# Changing a minibinder against a YhcH/YjgK/YiaL family protein

The target was a YhcH/YjgK/YiaL family protein from Bacteroidales.

Target sequence: MIIDTIQNLEKYVALNPRIQHVVSFLRNNHWEDVADGKHAISGNDVFVNVMTQDGKTLQQAPMECHKEMIDVQVPINTAETYGYIPAAELPESPFDTAKDIALIPGVEAQTFVTARPGQFVIFMPQDGHAPGITDQPTLRKAIFKVRR

Starting binder: DLDAIPPSDPRYIDVRRRLIAVLERLAASDPANARYYRRYAAQIREVDFPYGMLVMDLEFAQRKQ

In silico complex, binder last:
């Protein structure tokens, strides 16, 4: 798991070269004005989900992890809190290959990180995360998916 | 679309009830993971998780028995 400012995101291209597509997207003026929904960035290997959702309480946010894609999550309107636990510490659970997700409710995260607008969080397949936690009624964010 | 099935649907009510029962049984038969099973059962009583997730978890939990 990596949390940093968007201005530093290019430093992490060495982690996965496809992250350069995310850097380029975020450098575009008014990128936050893109309509909600899924947008392809580089074929099927890099895309973004721009979403507006109700803020979640801790109890409403199940732990999740992915196998195929890396997350670069960017809160837009307000700060977002994520529960964190290493995926190796999660109970065995079914995996949805079509959605590239395991949703694991019933897990209490002991670690929390908060990203502000202007920051990002990278979640790798080993990073169990419970996203969407805020006391604000509405959370708008971009979730970049980057093929590992 | 399984996730379009609302919590008021009889299928949702049935899956939730059956999943709670299996989780409580697993808590009794697998003490090492009992805390997780009990938390999950408690959480799905209060939170309306996606129907597709509940179905998937019920099938998985039934195979563990």
């Amino acid at each position: 798991m990596i949390i940093d400012t968007i201005q530093n995101l290019e430093k992490y291209v060495a982690l996965n070269p496809r992250i350069q597509h995310v850097v380029s997207f975020l450098r575009n003026n008014h990128w936050e004005d893109v309509a909600d929904g899924k947008h392809a960035i580089s074929g099927n290997d890099v895309f973004v989900n721009v979403m507006t959702q109700d803020g979640k309480t801790l109890q409403q946010a199940p732990m999740e992890c992915h196998k195929e894609m890396i997350d670069v999550q960017v809160p837009i309107n307000t700060a977002e809190t994520y529960g964190y636990i290493p995926a190796a510490e999660l109970p065995e659970s079914p995996f949805d290959t079509a959605k590239d997700i395991a949703l694991i409710p019933g897990v209490e995260a002991q670690t929390f990180v908060t990203a502000r607008p202007g920051q990002f969080v990278i979640f790798m397949p080993q990073d169990g995360h419970a996203p969407g936690i805020t006391d604000q009624p509405t959370l708008r964010k971009a979730i970049f998916k980057v093929r590992r | 679309d399984l996730d379009a099935i609302p919590p008021s649907d009889p299928r949702y009510i049935d899956v939730r009830r059956r999943l709670i029962a299996v989780l409580e049984r697993l808590a009794a038969s697998d003490p090492a993971n009992a805390r997780y099973y009990r938390r999950y059962a408690a959480q799905i009583r209060e939170v309306d998780f996606p129907y597709g997730m509940l179905v998937m978890d019920l099938e998985f939990a039934q195979r563990k028995q």

All structures and binding effects below are model predictions, not laboratory measurements.

## F60N

F60N, in the binder's third helix, was predicted to be severely damaging. The phenylalanine had rested against target loop residues E92, S93 and P94, whereas asparagine found no lasting partner. A small polar side chain probably could not replace a ring lying against proline.

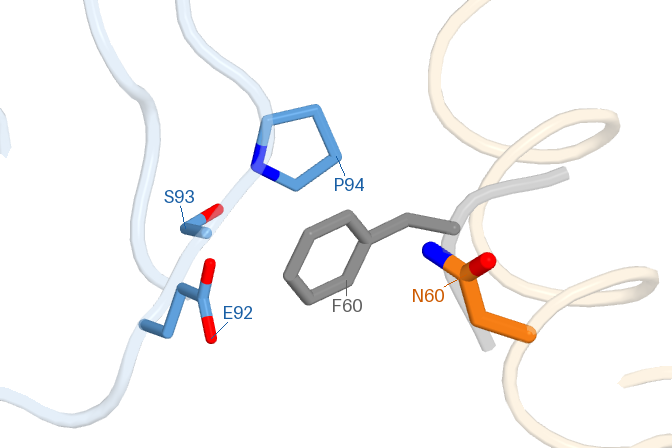
F60N beside target E92, S93 and P94, with the old side chain gray, the new one orange and target residues blue. Only one of the repeated predictions is pictured each time, with dashes for its possible hydrogen bonds; the text counts only contacts that most of the models share.

## Y36P, E46M and F60Y

Combining Y36P, E46M and F60Y made the binder far less likely to bind, by the model. In helix 2, Y36 had covered target P91, G106 and V107, and E46 had grazed target Q59. The mutant could not be placed reliably, so its contacts were unknown. Proline's tendency to break helices made it a suspect, but the changes came together.

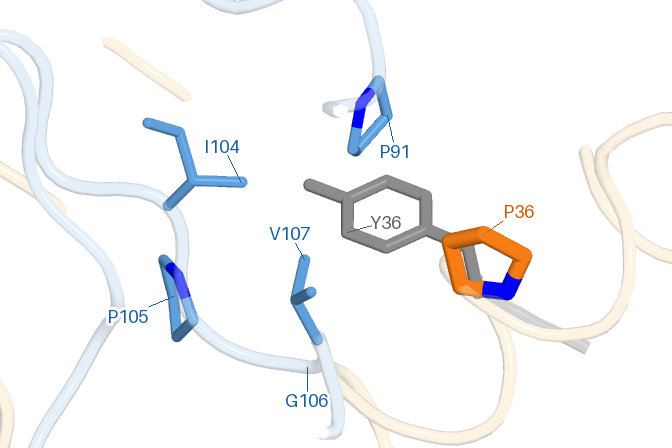
Y36P overlaid on the earlier design's pose, near target P91 and I104 to V107.

## Q43A

With Q43A alone, predicted binding was much weaker, and no dependable binding position emerged. This helix 2 glutamine had hydrogen-bonded to the backbone of target Q59 and G106 while touching P105. Alanine's methyl group cannot make such bonds, which suggested that the amide helped anchor the binder.

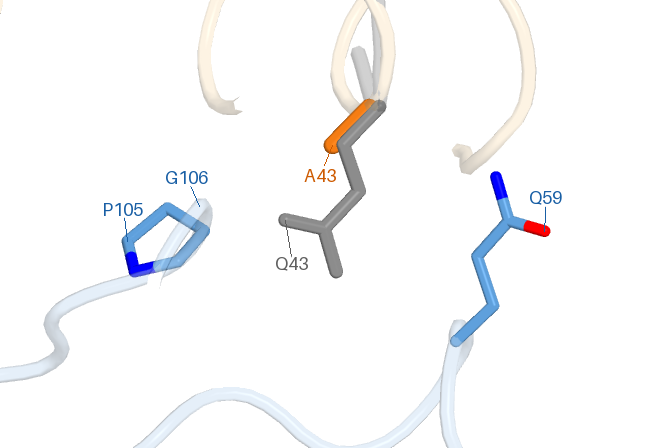
Q43A overlaid on the earlier design's pose, near target Q59, P105 and G106.

## R39Q

R39Q, also in helix 2, was expected to reduce affinity. Arginine had lain along target G106 and E108, forming a salt bridge with the latter. The shorter, neutral glutamine reached only G106, so lost length and charge were plausible causes. The starting design remained the incumbent, the best so far.

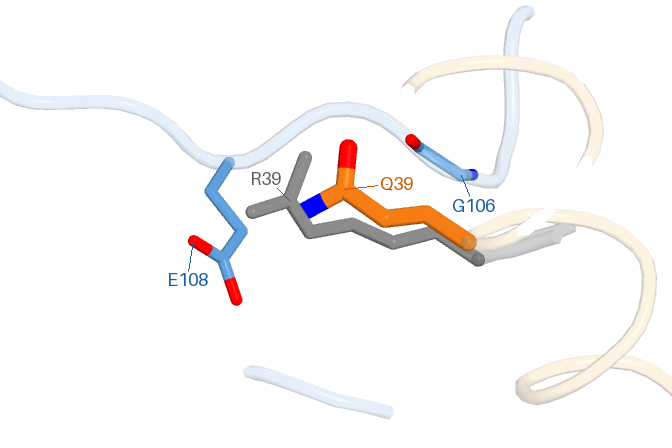
R39Q beside target G106 and E108.

## Y40H and D57T

The modelled interface improved with Y40H and D57T, and this mutant became the incumbent. Histidine in helix 2 met target P105 just as tyrosine had. In helix 3, aspartate had skimmed target P94 and P105, while threonine skimmed only P94.

The new contacts appeared elsewhere: binder Q43 reached target P62 and hydrogen-bonded to the backbone of target A61, and binder E46 settled against target Q60. The pair may have subtly reseated the binder.

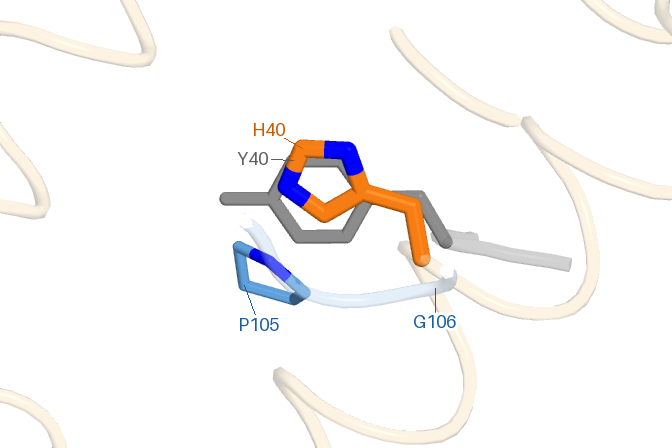
Y40H beside target P105 and G106.

## R39H and E46V

R39H with E46V was predicted to be strongly damaging. In the incumbent, R39 had hydrogen-bonded to the backbone of target G106, and histidine bonded to target E108 instead. Valine gave up E46's hydrogen bond with target Q60 and leaned on Q59. Binder M53 also left target P105, and binder K64 lost a salt bridge with target E92. Either change could have been responsible.

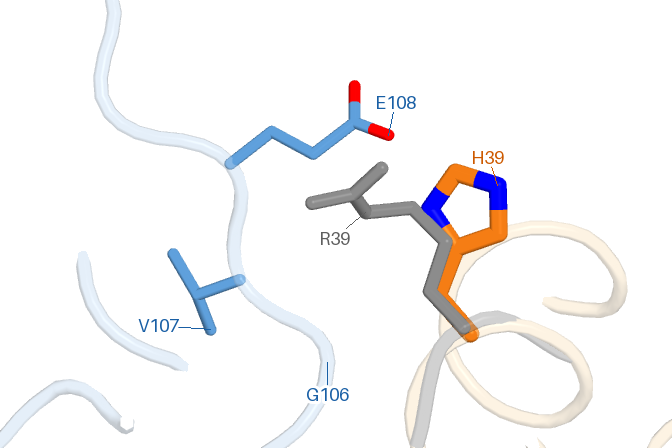
R39H beside target G106, V107 and E108.

## H40Y

Predicted binding was weaker when H40Y restored the tyrosine, so histidine stayed. Both rings touched target P105, and that contact did not explain the difference. Binder Q43 lost its bond to target A61, however, and binder K64 its pairing with target E92. In this background, histidine seemed to favor better seating of other residues.

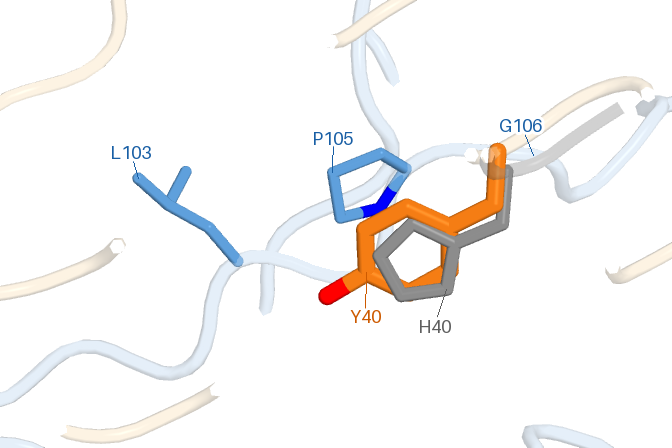
H40Y beside target L103, P105 and G106.

## R39Q and P50F

A mutant carrying R39Q and P50F was much less likely to bind, by the model, and had no trustworthy placement. It removed the arginine that met target G106 and E108, along with a binder loop proline that brushed target L103. R39Q had already been unfavorable alone, but in another background, so the phenylalanine's share was unclear.

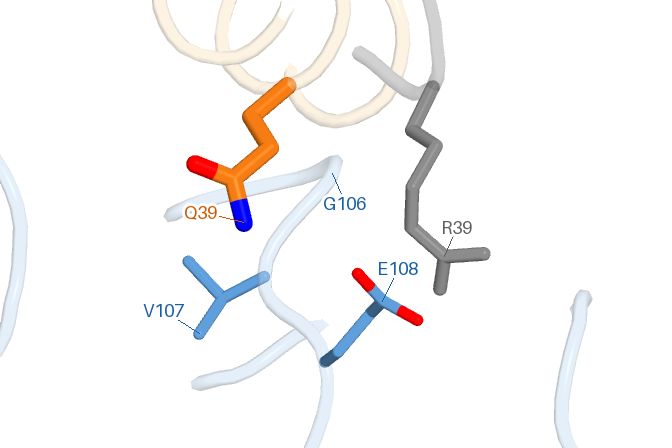
R39Q overlaid on the earlier design's pose, near target G106, V107 and E108.

## Y36R

The modelled interface deteriorated with Y36R. Arginine still touched target P91 and G106, but binder Q43, E46 and M53 slipped off target P62, Q60 and P105, respectively. A flat ring may have steadied the binder on this proline and glycine surface better than a flexible, charged chain.

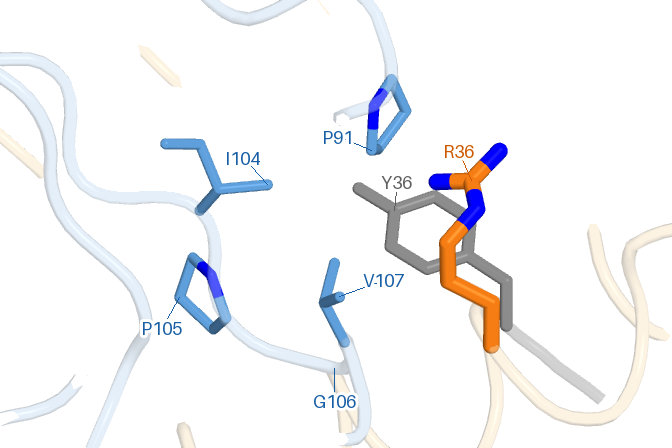
Y36R beside target P91 and I104 to V107.

## P50E

P50E was predicted to be advantageous and was carried forward. The loop proline had made only glancing contact with target L103, whereas glutamate formed a salt bridge with target K99. That charge pairing apparently outweighed the loss of binder Q43's bond to target A61.

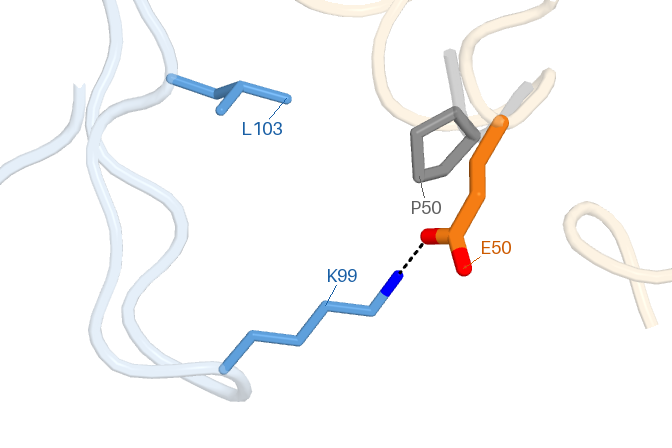
P50E beside target K99 and L103.

## T57F

T57F was expected to enhance affinity, and it joined the incumbent. Threonine had scarcely reached target P94, but phenylalanine spanned target P94, L103 and P105. Binder M53 gave up its own contact with P105. The large ring likely filled a hydrophobic patch that aspartate and threonine had left mostly uncovered.

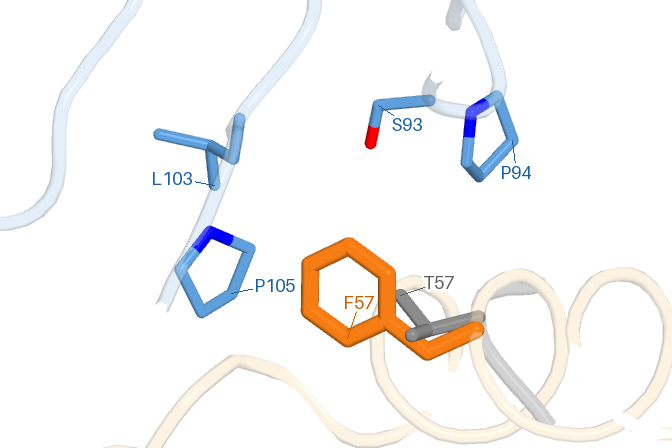
T57F beside target S93, P94, L103 and P105.

## R39V and V47T

Predicted binding was far weaker with R39V and V47T. Valine at 39 still touched target G106 and E108 but could not supply arginine's hydrogen bond to the G106 backbone. In the binder loop, V47 had sat against target Q60, while the more polar threonine only brushed Q59 and Q60. Binder Q43, E46 and K64 lost contacts too, and the blame could not be divided between the changes.

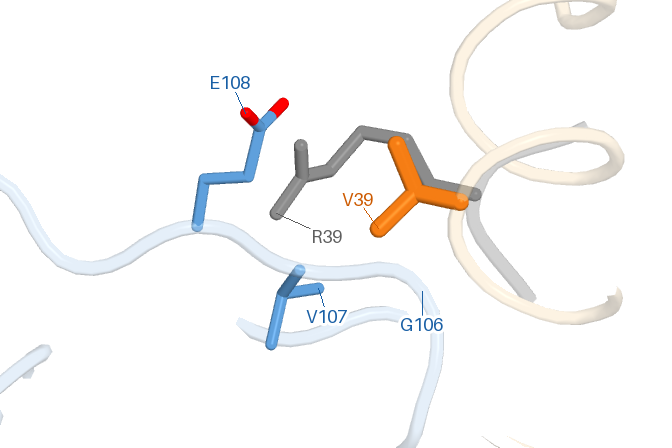
R39V beside target G106, V107 and E108.

## F49H

The modelled interface deteriorated sharply with F49H. This loop phenylalanine had bridged target P62, L103 and P105, and histidine kept only P62. Binder Y36 and R39 picked up contacts, but binder Q43 lost its bond to target G106 and binder E46 left target Q60. The smaller, polar ring probably suited this nonpolar site poorly.

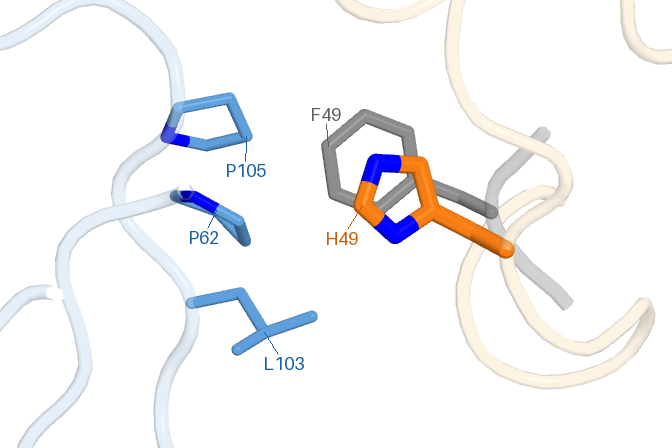
F49H beside target P62, L103 and P105.

## F49Y

F49Y was predicted to be highly damaging as well. Tyrosine retained target P62, L103 and P105, so its own contacts offered no explanation. Elsewhere, binder Y36 gained target V107, while binder Q43 and E46 lost target P62 and Q60. Taken with the histidine result, this suggested that the site disfavored polar groups, even a single hydroxyl.

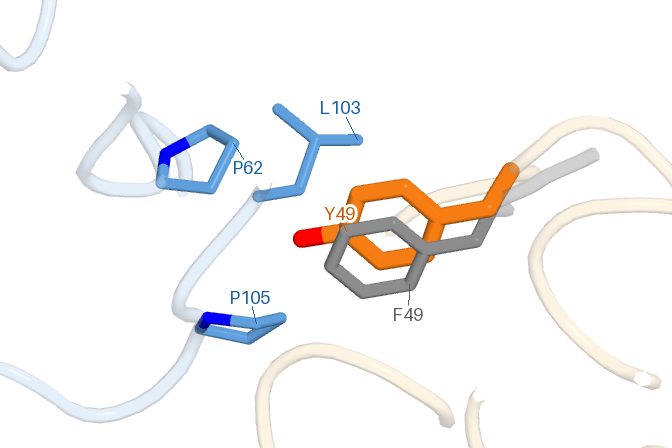
F49Y beside target P62, L103 and P105.

## H40Y, M53H and A61M

Together, H40Y, M53H and A61M made the binder more likely to bind, by the model, and all three entered the incumbent. In helix 3, histidine at 53 kept methionine's contact with target L103 and also touched and hydrogen-bonded to target D96. Position 40 stayed on target P105, neither residue at 61 engaged the target steadily, and binder K64 lost its salt bridge with target E92.

The D96 bond was an appealing explanation, especially as H40Y alone had been unfavorable earlier, but M53H was not tested separately.

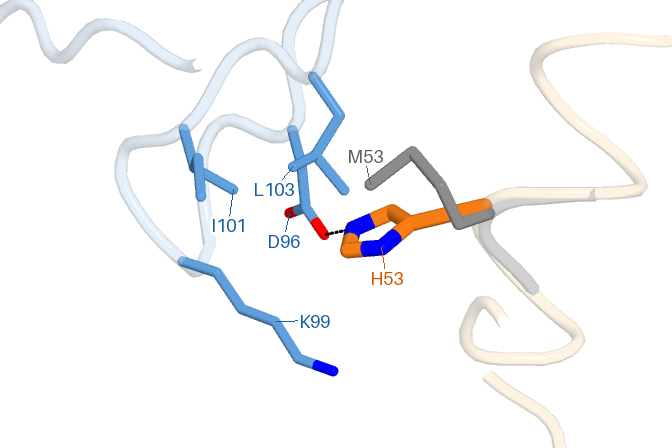
M53H beside target D96, K99, I101 and L103.

## F60Y

F60Y was predicted to be tolerated, with no clear gain, so the incumbent kept phenylalanine. Tyrosine stayed against target E92 and P94 and hydrogen-bonded to E92. It lost target S93, though, and binder R39 lost its bond to target G106. Unlike asparagine, tyrosine preserved the aromatic ring, which seemed to be what mattered here.

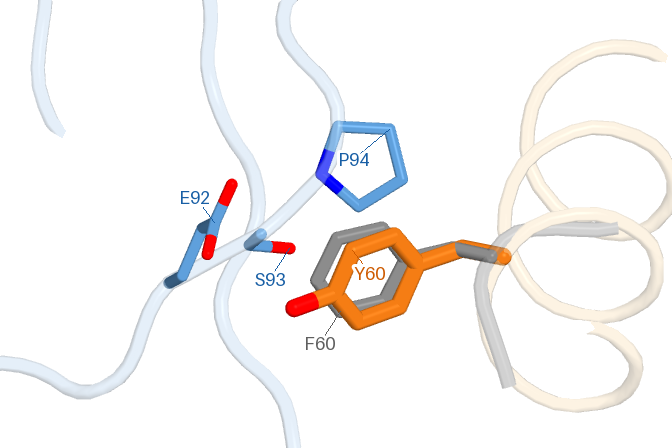
F60Y beside target E92, S93 and P94.

## H53M, F57D and M61A

Reverting to the starting residues through H53M, F57D and M61A was expected to reduce affinity greatly. Methionine at 53 kept target L103 but lost D96. Aspartate at 57 merely skimmed target P94 and P105, and binder F49 came off target L103. Position 61 again had no lasting contact. The result was consistent with useful roles for H53 and F57, without separating them.

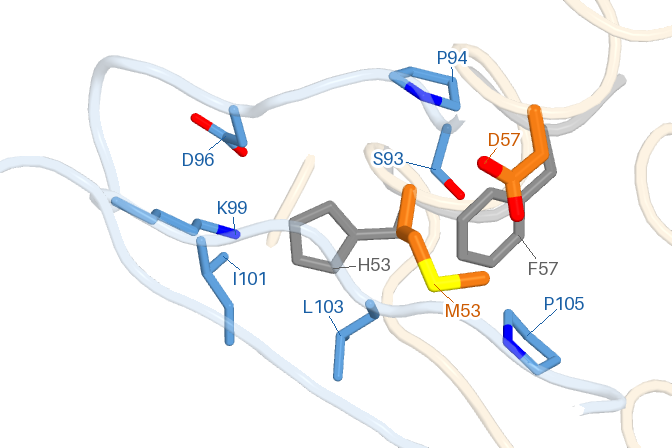
H53M and F57D amid target S93, P94, D96, K99, I101, L103 and P105.

## The resulting design

The best design overall came from the H40Y, M53H and A61M mutant and differed from the start by P50E, M53H, D57F and A61M. Its interface was modelled with confidence, and predicted binding was much stronger than at the start.

Final binder: DLDAIPPSDPRYIDVRRRLIAVLERLAASDPANARYYRRYAAQIREVDFEYGHLVMFLEFMQRKQ

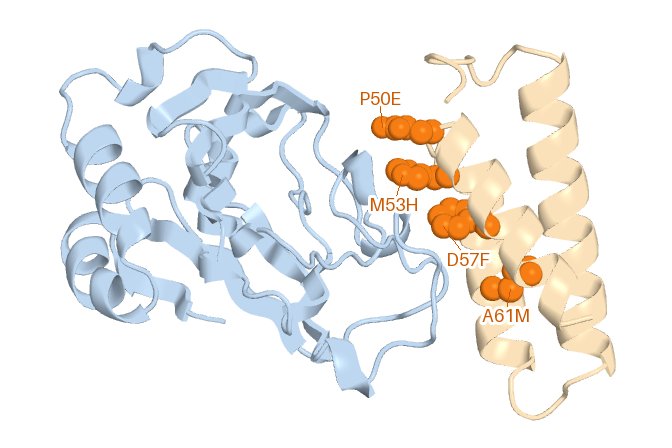
The final complex, with the target pale blue, the binder pale orange and side chains that differ from the start as orange spheres.

## What this target wants from a binder

The predictions favored aromatic rings over the target's proline-rich loops: binder F49 on P62, L103 and P105, F57 on P94, L103 and P105, F60 or Y60 on E92 and P94, and Y36 on P91 and G106. Binder M56 covered target P94 to D96, and binder E46 and V47 met target Q60, but none of these was changed alone.

Among polar residues, the model favored binder Q43 for bonding to the backbone of target Q59 and G106, R39 for reaching target G106 and E108, and E50 opposite target K99. Binder H53 beside target D96 looked useful on less direct evidence. Both histidine and tyrosine at 40 appeared in improved designs, and M61 had no evident interface role.

The changes to avoid, by these predictions, were polar rings at 49, small polar residues at 57 or 60, alanine at 43 and arginine at 36. Every mutant that replaced R39 also fared worse, although only glutamine was tried on its own.